# Editing an antibody Fv against Psychrobacter TorD

The target was the cytoplasmic chaperone TorD from Psychrobacter.

Target sequence: MREIDKLLSPLEALQKAVETAGGQTELAKSIDPNQEKLKQQNIWNWLNRDKKTSAKWVVKVSQATGVSCHELRPDIFPEPANDPSNQQDLA

Starting Fv, numbered sequentially along each chain: VH: QVQLVESGGGLVQPGRSLRLSCAASGFTLSDYNMHWVRQVPGKGLEWVSGIIAISGYPVYADFVKGRFTIARDNAKNSLFLQMNSLRAEDTALYYCAKDGFPNYYGRGYKYVWGQGTTVTVSS VL: AIQMTQSPSSLSASVGDRVTITCRTSQTTFNKINWYQQKPGKAPKLLIYDASKLQSGVPSRFSGSGYGTDFTLTISSLQPEDFATYFCQQQFFGRRAFGQGTKVEIK

The predicted pose of the binder on its target:
């Protein structure tokens, strides 16, 4: 099997993001501390109904947890065509 | 060049307070998740607290028990740790650390540490 | 919280030796493990990120492997500047975990 066996499903990536944050409520608070726009129930729906991170929230989930947007939603963030040039270090 | 410079350490008696500072240069501090990590000389690393870039949401290790407060001042490009009710076991070298900012594809990860500031809690 | 256990706690080696350090996590971290080198009186320096990717400026004698819960740092031919303590660390924000460290000493 090739290295591609390491790629998470969108649901597995979301589960990892939730675990990294310390739970569904903690993930919601990490993004929106007052939970006015993002609540624990929204994340529960992503896990149990949608089986993937919401497109609206994927960048913020990535920023809060360090799970990449490509891992969370590869349909929205596919592998770039010129991969070597995207390996430059960023601050 | 990315740099982190900690200050504010010193010798204090148990039960007293210290405020640690971390001045950032070469990057905008509020764009990155930031951490305080401590180390007793000759021992392992222990995470103390973090602050999430996009929201400013603070997170703490269980041993903190409400005694410490992490904060940032974006105008000063600085991170702080207010340490209250200090105990002898809080004696350590305290590092400020910048988390790597994950790009959309998880590449270009960088994680940067300061040189640390020493806190000694002793009678 | 994720617990990380390194093995061995210390080792003695000679220049030119192949050195292998392992790190085991209590929960899967997929490939999201960093390796750091720390010399006395210095801050940790990142060597390897995402289990196997070499950080810029790190010599190619350092390599990492693993996925899930079992990870390895290898130094293919130990050099004098490599005598240090090595830490594994999960690289996600929030609930950080560090291995207890592995001290590599001159024989």
């Amino acid at each position: 099997m090739r290295e591609i066996d390491k790629l998470l499903s969108p649901l597995e990536a979301l589960q990892k993001a939730v675990e990294t944050a310390g739970g569904q409520t903690e993930l919601a608070k990490s993004i929106d501390p007052n939970q006015e726009k993002l609540k624990q129930q929204n994340i529960w729906n992503w896990l149990n109904r949608d089986k993937k991170t919401s497109a609206k929230w994927v960048v913020k989930v990535s920023q809060a947890t360090g799970v990449s947007c490509h891992e969370l939603r590869p349909d929205i963030f596919p592998e770039p065509a010129n991969d070597p040039s995207n390996q430059q270090d960023l601050a | 060049q990315v740099q982190l410079v900690e200050s504010g350490g010193g010798l204090v008696q148990p039960g007293r307070s210290l405020r640690l500072s971390c001045a950032a240069s070469g990057f905008t501090l509020s764009d990155y998740n930031m951490h305080w990590v401590r180390q007793v000389p000759g021992k392992g690393l222990e995470w103390v607290s973090g602050i999430i870039a996009i929201s400013g949401y603070p997170v703490y290790a269980d041993f903190v028990k409400g005694r410490f407060t992490i904060a940032r001042d974006n105008a000063k490009n600085s991170l702080f740790l207010q340490m209250n009710s200090l105990r002898a076991e809080d004696t350590a070298l305290y590092y400020c650390a910048k988390d790597g900012f994950p790009n959309y594809y998880g590449r270009g990860y960088k994680y940067v540490w300061g040189q640390g500031t020493t806190v000694t809690v002793s009678s | 919280a994720i617990q990380m256990t390194q093995s061995p706690s210390s080792l003695s080696a000679s220049v030119g030796d192949r050195v292998t350090i392992t790190c085991r996590t209590s929960q899967t971290t997929f490939n999201k493990i960093n390796w750091y080198q720390q010399k006395p009186g210095k801050a940790p320096k990142l060597l390897i990120y995402d289990a196997s990717k070499l950080q810029s400026g790190v010599p190619s004698r350092f390599s990492g492997s693993g996925y899930g819960t079992d990870f390895t740092l290898t130094i293919s031919s130990l050099q004098p500047e490599d005598f240090a303590t090595y830490f594994c660390q999960q690289q996600f924000f929030g609930r950080r975990a560090f291995g207890q460290g592995t001290k590599v000493e001159i024989k």

However plausible they look, the structures and binding effects described here were all predicted rather than measured.

## Round 1: VH Y57F + VL F30Y + VL S56D + VL F93M

This variant's predicted grip on the target was far looser than the starting design's. VH Y57 had hydrogen-bonded to target E26 and lain against K29, S30 and P33. VL F30 had rested on target K16, while VL S56 and F93 only grazed the surface. The variant could not be placed reliably, so no single edit could be blamed, and the starting design remained the current lead.

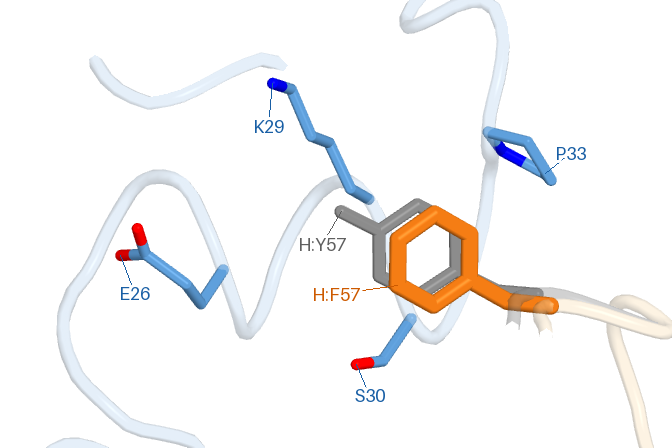
VH Y57F is shown with the old side chain gray, the new one orange, and target E26, K29, S30 and P33 blue. In every panel, a dashed line is a polar contact in that particular model; the text counts only contacts that most of the models share.

## Round 2: VH R107N + VL F92N + VL F93S

Put simply, these edits were predicted to make the binder stick more tightly, and all three entered the current lead. VH 107 traded salt bridges with target E79 and D83 for a hydrogen bond to S85. VL F92 had packed against target T20, whereas the smaller VL N92 and S93 only brushed that area in a shifted pose. The contacts did not readily explain the gain.

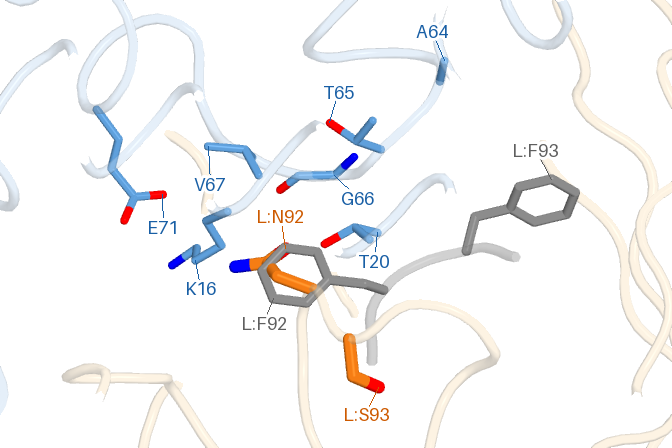
VL F92N + F93S is shown with target K16, T20, A64 to V67 and E71.

## Round 3: VH Y105W

Against the target, the VH Y105W form was predicted to perform far worse than the current lead. The tyrosine had nestled among target H70, F77, P78, E79 and P80. Tryptophan kept the hydrogen bond to the target P78 backbone and reached P84, but stopped packing against F77 and P78. The larger ring probably fitted this loop less well, and it was dropped.

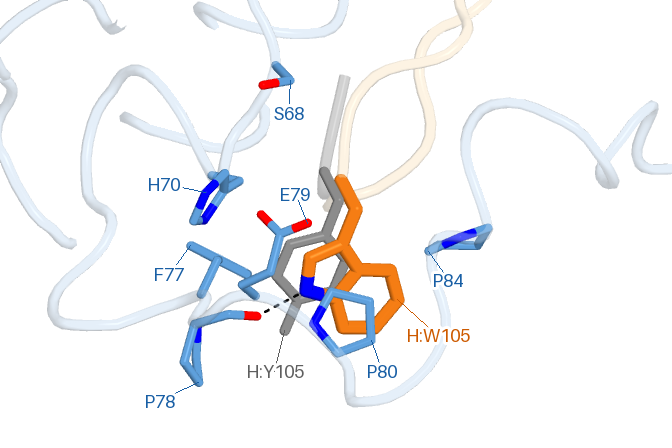
VH Y105W is shown with target H70, F77 to P80 and P84.

## Round 4: VL K32R

The VL K32R variant's modelled grip was tighter than before, and it became the current lead. The lysine had made no consistent contact, but arginine lay against target K16 and G66 and hydrogen-bonded to the T65 backbone. Its longer reach and extra hydrogen-bond donors plausibly suited a carbonyl exposed at the helix end. As the pose adjusted, VL F30 reached target E19 and VL N31 bonded to target K16.

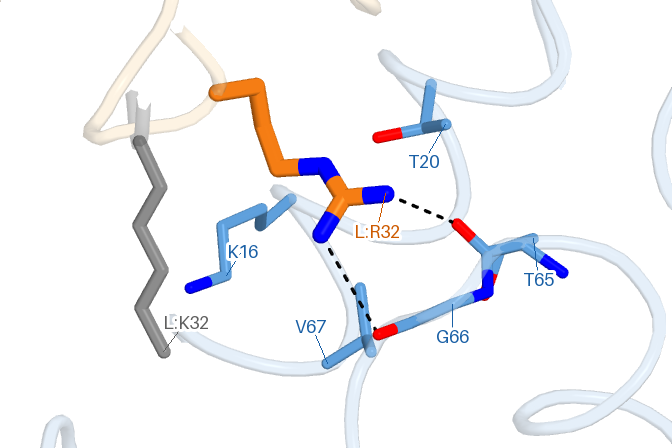
VL K32R is shown with target K16, T20, T65 and G66, the old binder overlaid on the new pose.

## Round 5: VH Y57A

In short, VH Y57A was predicted to make the binder stick far less tightly, and it was discarded. No dependable pose emerged. Alanine lacked both the ring that had covered target K29, S30 and P33 and the hydroxyl that had bonded to E26, which suggested that this tyrosine anchored CDR-H2.

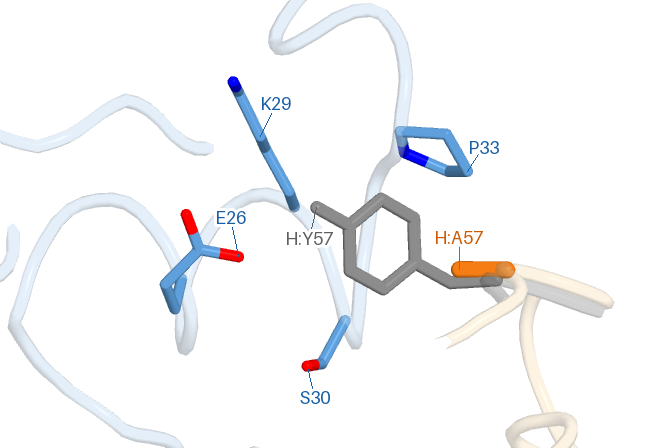
VH Y57A is shown with target E26, K29, S30 and P33.

## Round 6: VH I54G + VH S55G + VH Y57F + VL S93G

This form's computed performance fell far below that of the current lead, which stayed in place. VH I54 had packed against target I31, K60 and Q63, VH S55 had bonded to the target S30 backbone, and VL S93 had shared a backbone hydrogen bond with target E19. The variant had no reliable pose. Lost side chains, more flexible loops and the missing VH Y57 hydroxyl could each have contributed.

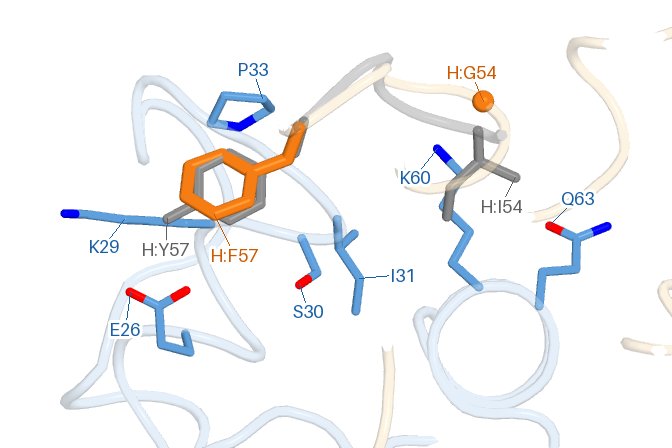
VH Y57F + I54G is overlaid on the earlier pose, with target E26, S30, I31, K60 and Q63.

## Round 7: VH I52F + VH S55R + VH K98R

The variant's predicted grip was looser than before, so none of these edits was kept. VH F52 covered target S30 and A64, as the isoleucine had. VH R55 still met target P33 but lost I31 and the S30 backbone bond, perhaps because that close approach needed a short side chain. VH R98 lost the lysine's bond to the target A91 backbone.

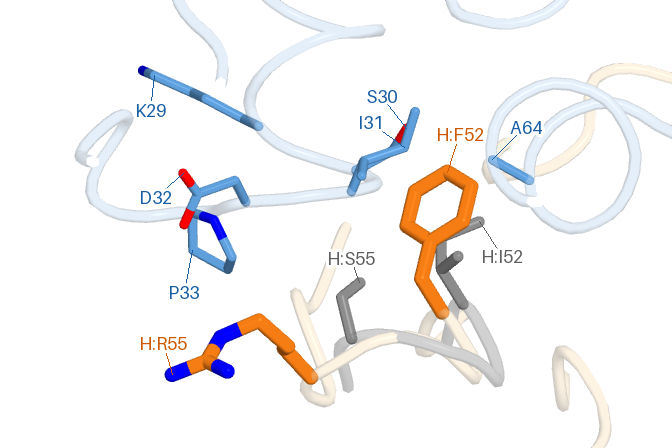
VH S55R + I52F is shown with target K29 to P33 and A64.

## Round 8: VH I54E

Put simply, VH I54E was predicted to make the binder stick much less tightly, and it was set aside. Glutamate lost target I31 and only skimmed K60 and Q63, forming no salt bridge with the lysine. The pose moved, and VH P102 left target G66. This patch appeared to favor nonpolar packing over a complementary charge.

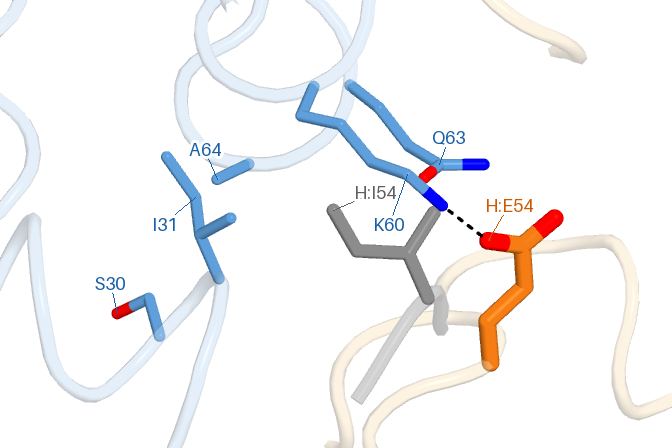
VH I54E is shown with target I31, K60 and Q63.

## Round 9: VH G108Y + VL F30Y + VL R32D

Against the target, this form was predicted to do worse than the current lead and was not adopted. VH Y108 gained packing on target D89, while VL Y30 met target L8 in place of Q15, K16 and E19. VL D32 lost the target T65 backbone bond and scarcely reached K16, despite its opposite charge. Given round 4, losing the arginine was a likely contributor.

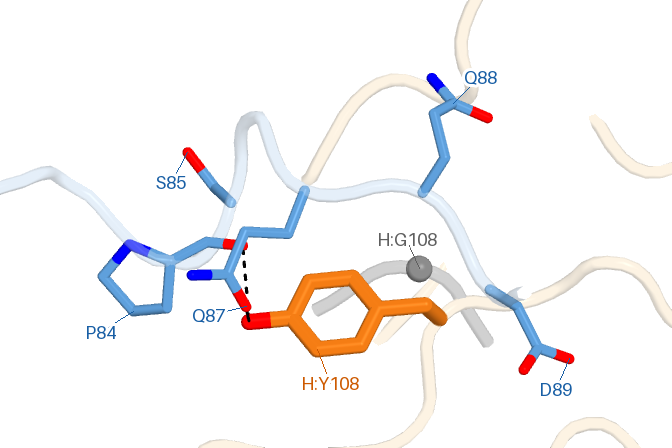
VH G108Y is shown with target P84, S85, Q87, Q88 and D89.

## Round 10: VH Y57L + VH F101T + VH Y105M + VH G106Q

This variant's computed grip was far looser, leaving the current lead unchanged. VH L57 kept only target K29 of the tyrosine's partners. None of the edited CDR-H3 residues held a lasting contact, so VH 101 lost target Q63 and VH 105 lost target H70 and the F77 to P80 loop. Weakening both heavy-chain loops at once probably unseated the Fv.

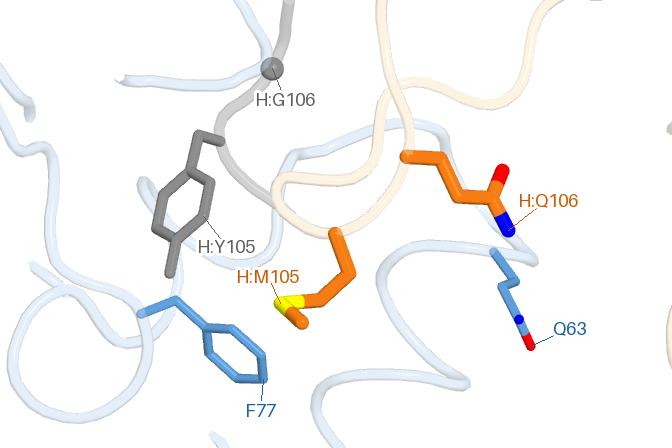
VH Y105M + G106Q is shown with target Q63 and F77, the old binder overlaid on the new pose.

## Round 11: VH Y57I + VH Y109W + VL G94T

In plain terms, these edits were predicted to make the binder stick far less tightly, and they were dropped. VH I57 lost the bond to target E26 and merely brushed K29 and S30, suggesting that a branched aliphatic chain was a poor substitute for the ring. VH W109 picked up target G66, and VL T94 preserved the backbone bond with target T20, but VH S55 and P102 lost their packing on target I31 and G66, respectively.

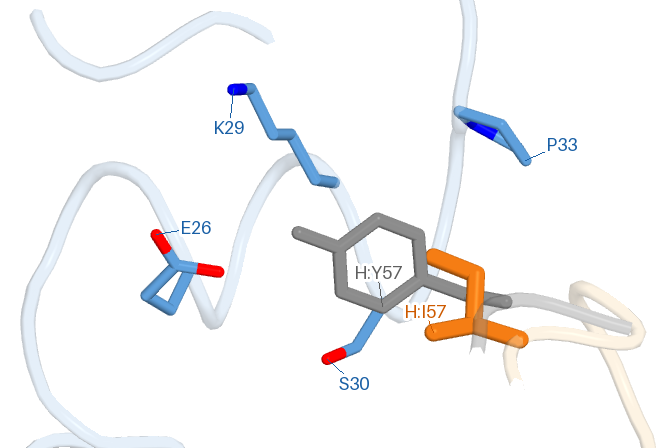
VH Y57I is shown with target E26, K29, S30 and P33.

## Round 12: VL F30M

The VL F30M form was predicted to perform far worse than the current lead and was rejected. Methionine kept target K16 and reached L8, but gave up Q15 and E19. In the altered pose, VL N31 and R32 lost their hydrogen bonds to target K16 and T65. The arginine gained a salt bridge to target E71 but sat near the positive charge of K16. The ring may therefore have helped position the rest of CDR-L1.

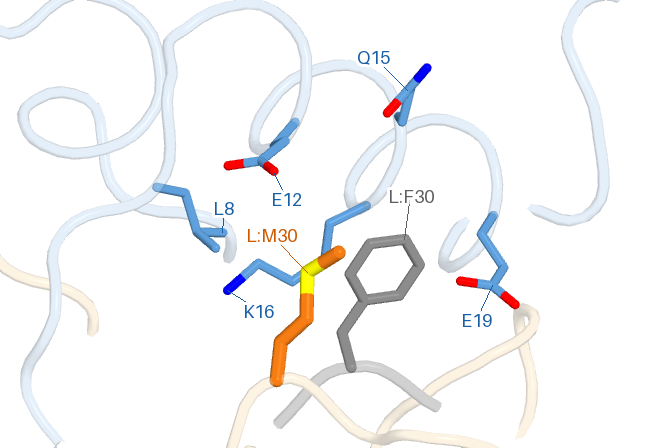
VL F30M is shown with target L8, Q15, K16 and E19.

## Round 13: VL N92F

The VL N92F variant's predicted grip was looser than before, so asparagine stayed. By now VL N92 lay against target E19 and hydrogen-bonded to both the backbone and side chain of T20. Restoring phenylalanine kept only the packing, which pointed to those bonds as the asparagine's advantage.

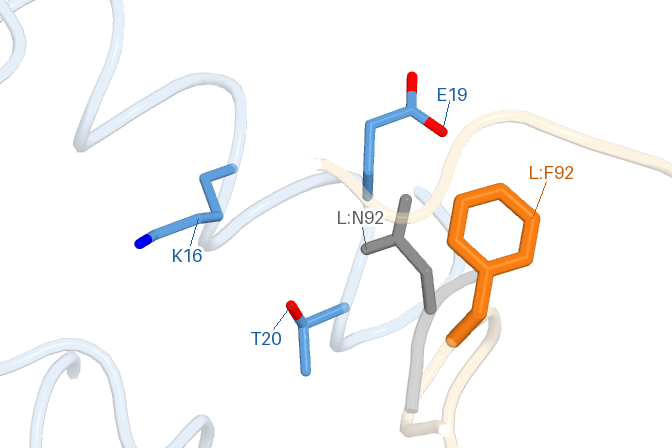
VL N92F is shown with target K16, E19 and T20.

## Round 14: VH P102V + VL F30Y + VL K53R + VL G94N

Put simply, this set was predicted to make the binder stick more tightly, and the variant became the current lead. VH V102 added target S62 to the G66 contact. VL Y30 rested on target L8 and K16 and hydrogen-bonded to E19. VL N94 kept the backbone bond with target T20, packed against that residue and bonded to the A64 backbone. VL R53, like the lysine, had no stable partner.

The added hydrogen bonds and packing plausibly helped, but no edit was isolated, and VL F30Y had also appeared in two variants that fared worse.

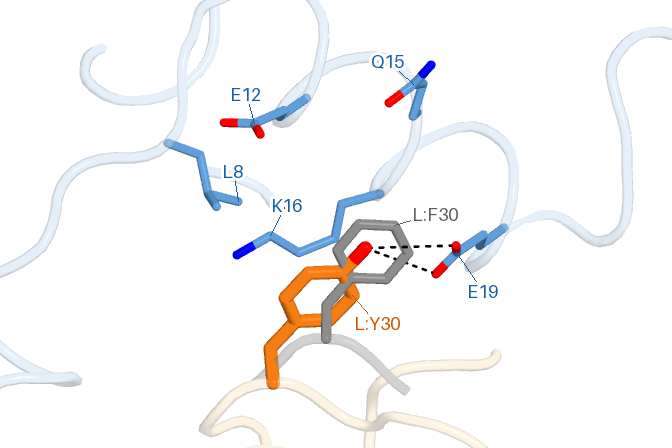
VL F30Y is shown with target L8, Q15, K16 and E19.

## Round 15: VH Y104I + VH Y105D + VH G106S + VL R32Y

Against the target, this form's modelled performance was far worse, and the current lead stood. VH I104 met target P84 but lost F77 and the backbone bond with H70. VH D105 and S106 made no steady contact, the aspartate perhaps repelled by target E79. VL Y32 stayed on target K16 without the arginine's bonds to T20 and T65, so both chains lost contacts.

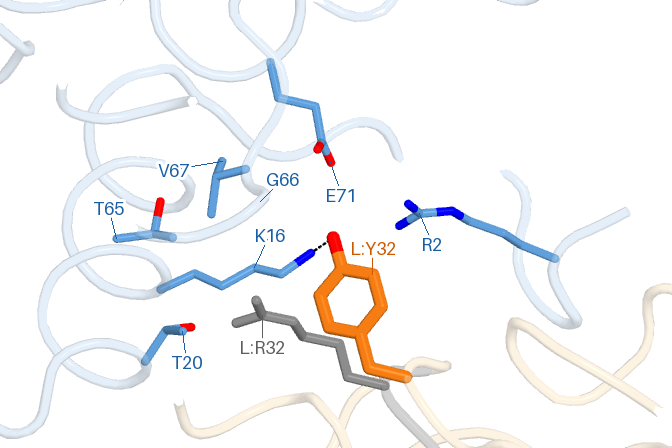
VL R32Y is shown with target K16, T20, T65, G66 and E71.

## Round 16: VH Y104F

The VH Y104F variant's predicted grip was about the same as before, and the current lead kept its tyrosine. Phenylalanine still lay against target F77 and also met C69, while the backbone hydrogen bond moved from target H70 to C69. VH V102 lost target S62. The hydroxyl seemed dispensable here as long as the ring remained.

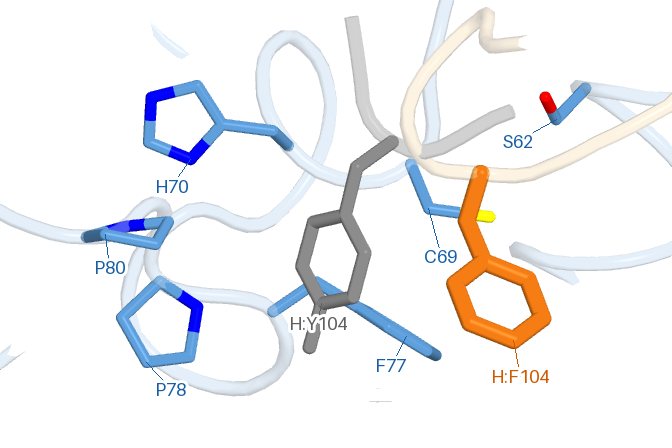
VH Y104F is shown with target S62, C69, H70 and F77.

## Round 17: VH Y57F + VH Y105G + VL Y30L + VL R53A

In short, these edits were predicted to make the binder stick far less tightly, and none was retained. They removed the hydroxyls that VH Y57 and VL Y30 had offered target E26 and E19, along with the VH Y105 ring on target E79 and P80. VL R53 had no lasting contact to lose. No trustworthy pose emerged, and the effects could not be separated.

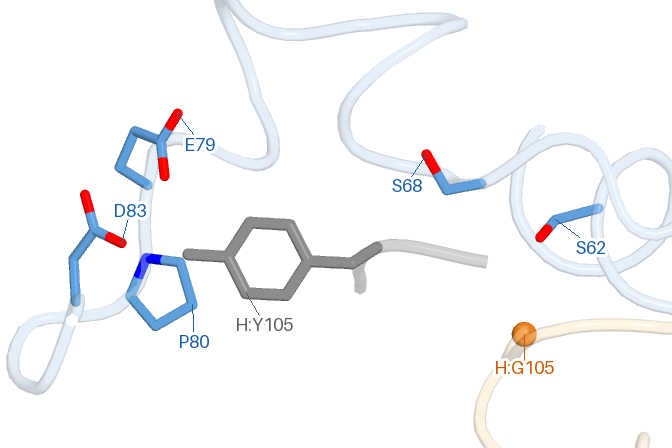
VH Y105G is overlaid on the earlier pose, with target E79, P80 and D83.

## The final design

The best design came from round 14 and carried VH P102V + R107N and VL F30Y + K32R + K53R + F92N + F93S + G94N. It was predicted to bind far better than the start, with a confidently modelled interface.

Final sequence: VH: QVQLVESGGGLVQPGRSLRLSCAASGFTLSDYNMHWVRQVPGKGLEWVSGIIAISGYPVYADFVKGRFTIARDNAKNSLFLQMNSLRAEDTALYYCAKDGFVNYYGNGYKYVWGQGTTVTVSS VL: AIQMTQSPSSLSASVGDRVTITCRTSQTTYNRINWYQQKPGKAPKLLIYDASRLQSGVPSRFSGSGYGTDFTLTISSLQPEDFATYFCQQQNSNRRAFGQGTKVEIK

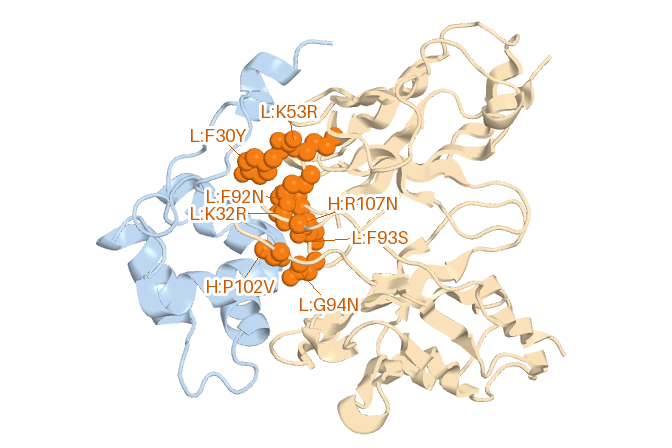
The whole final complex is shown with the target pale blue, the binder pale orange and the side chains that differ from the start as orange spheres.

## What this target wanted from a binder

On the heavy chain, the predictions favored keeping the starting anchors: tyrosine at VH 57 across target E26 to P33, a nonpolar side chain at VH 54 against target I31, and tyrosine at VH 105 beside target E79 and P80. A single substitution at each was very costly. VH 104 accepted either tyrosine or phenylalanine against target F77. Support for VH I52, S55 and V102, and for the VH Y57 hydroxyl itself, came only from combined edits.

On the light chain, they favored hydrogen bonding to target E19 and T20 and the backbone of A64 and T65. Arginine at VL 32 and asparagine at VL 92 had the clearest support. VL 30 did best with an aromatic ring, while asparagine at VL 94 was supported only as part of a set.

The predictions argued against shrinking VH 57 or making it aliphatic, placing an acid at VH 54, enlarging VH 105 to tryptophan, or exchanging the VL 30 ring for a flexible chain. A nearby target lysine was not reason enough to introduce an acid, since the favored residues beside K16 and K60 packed against them instead.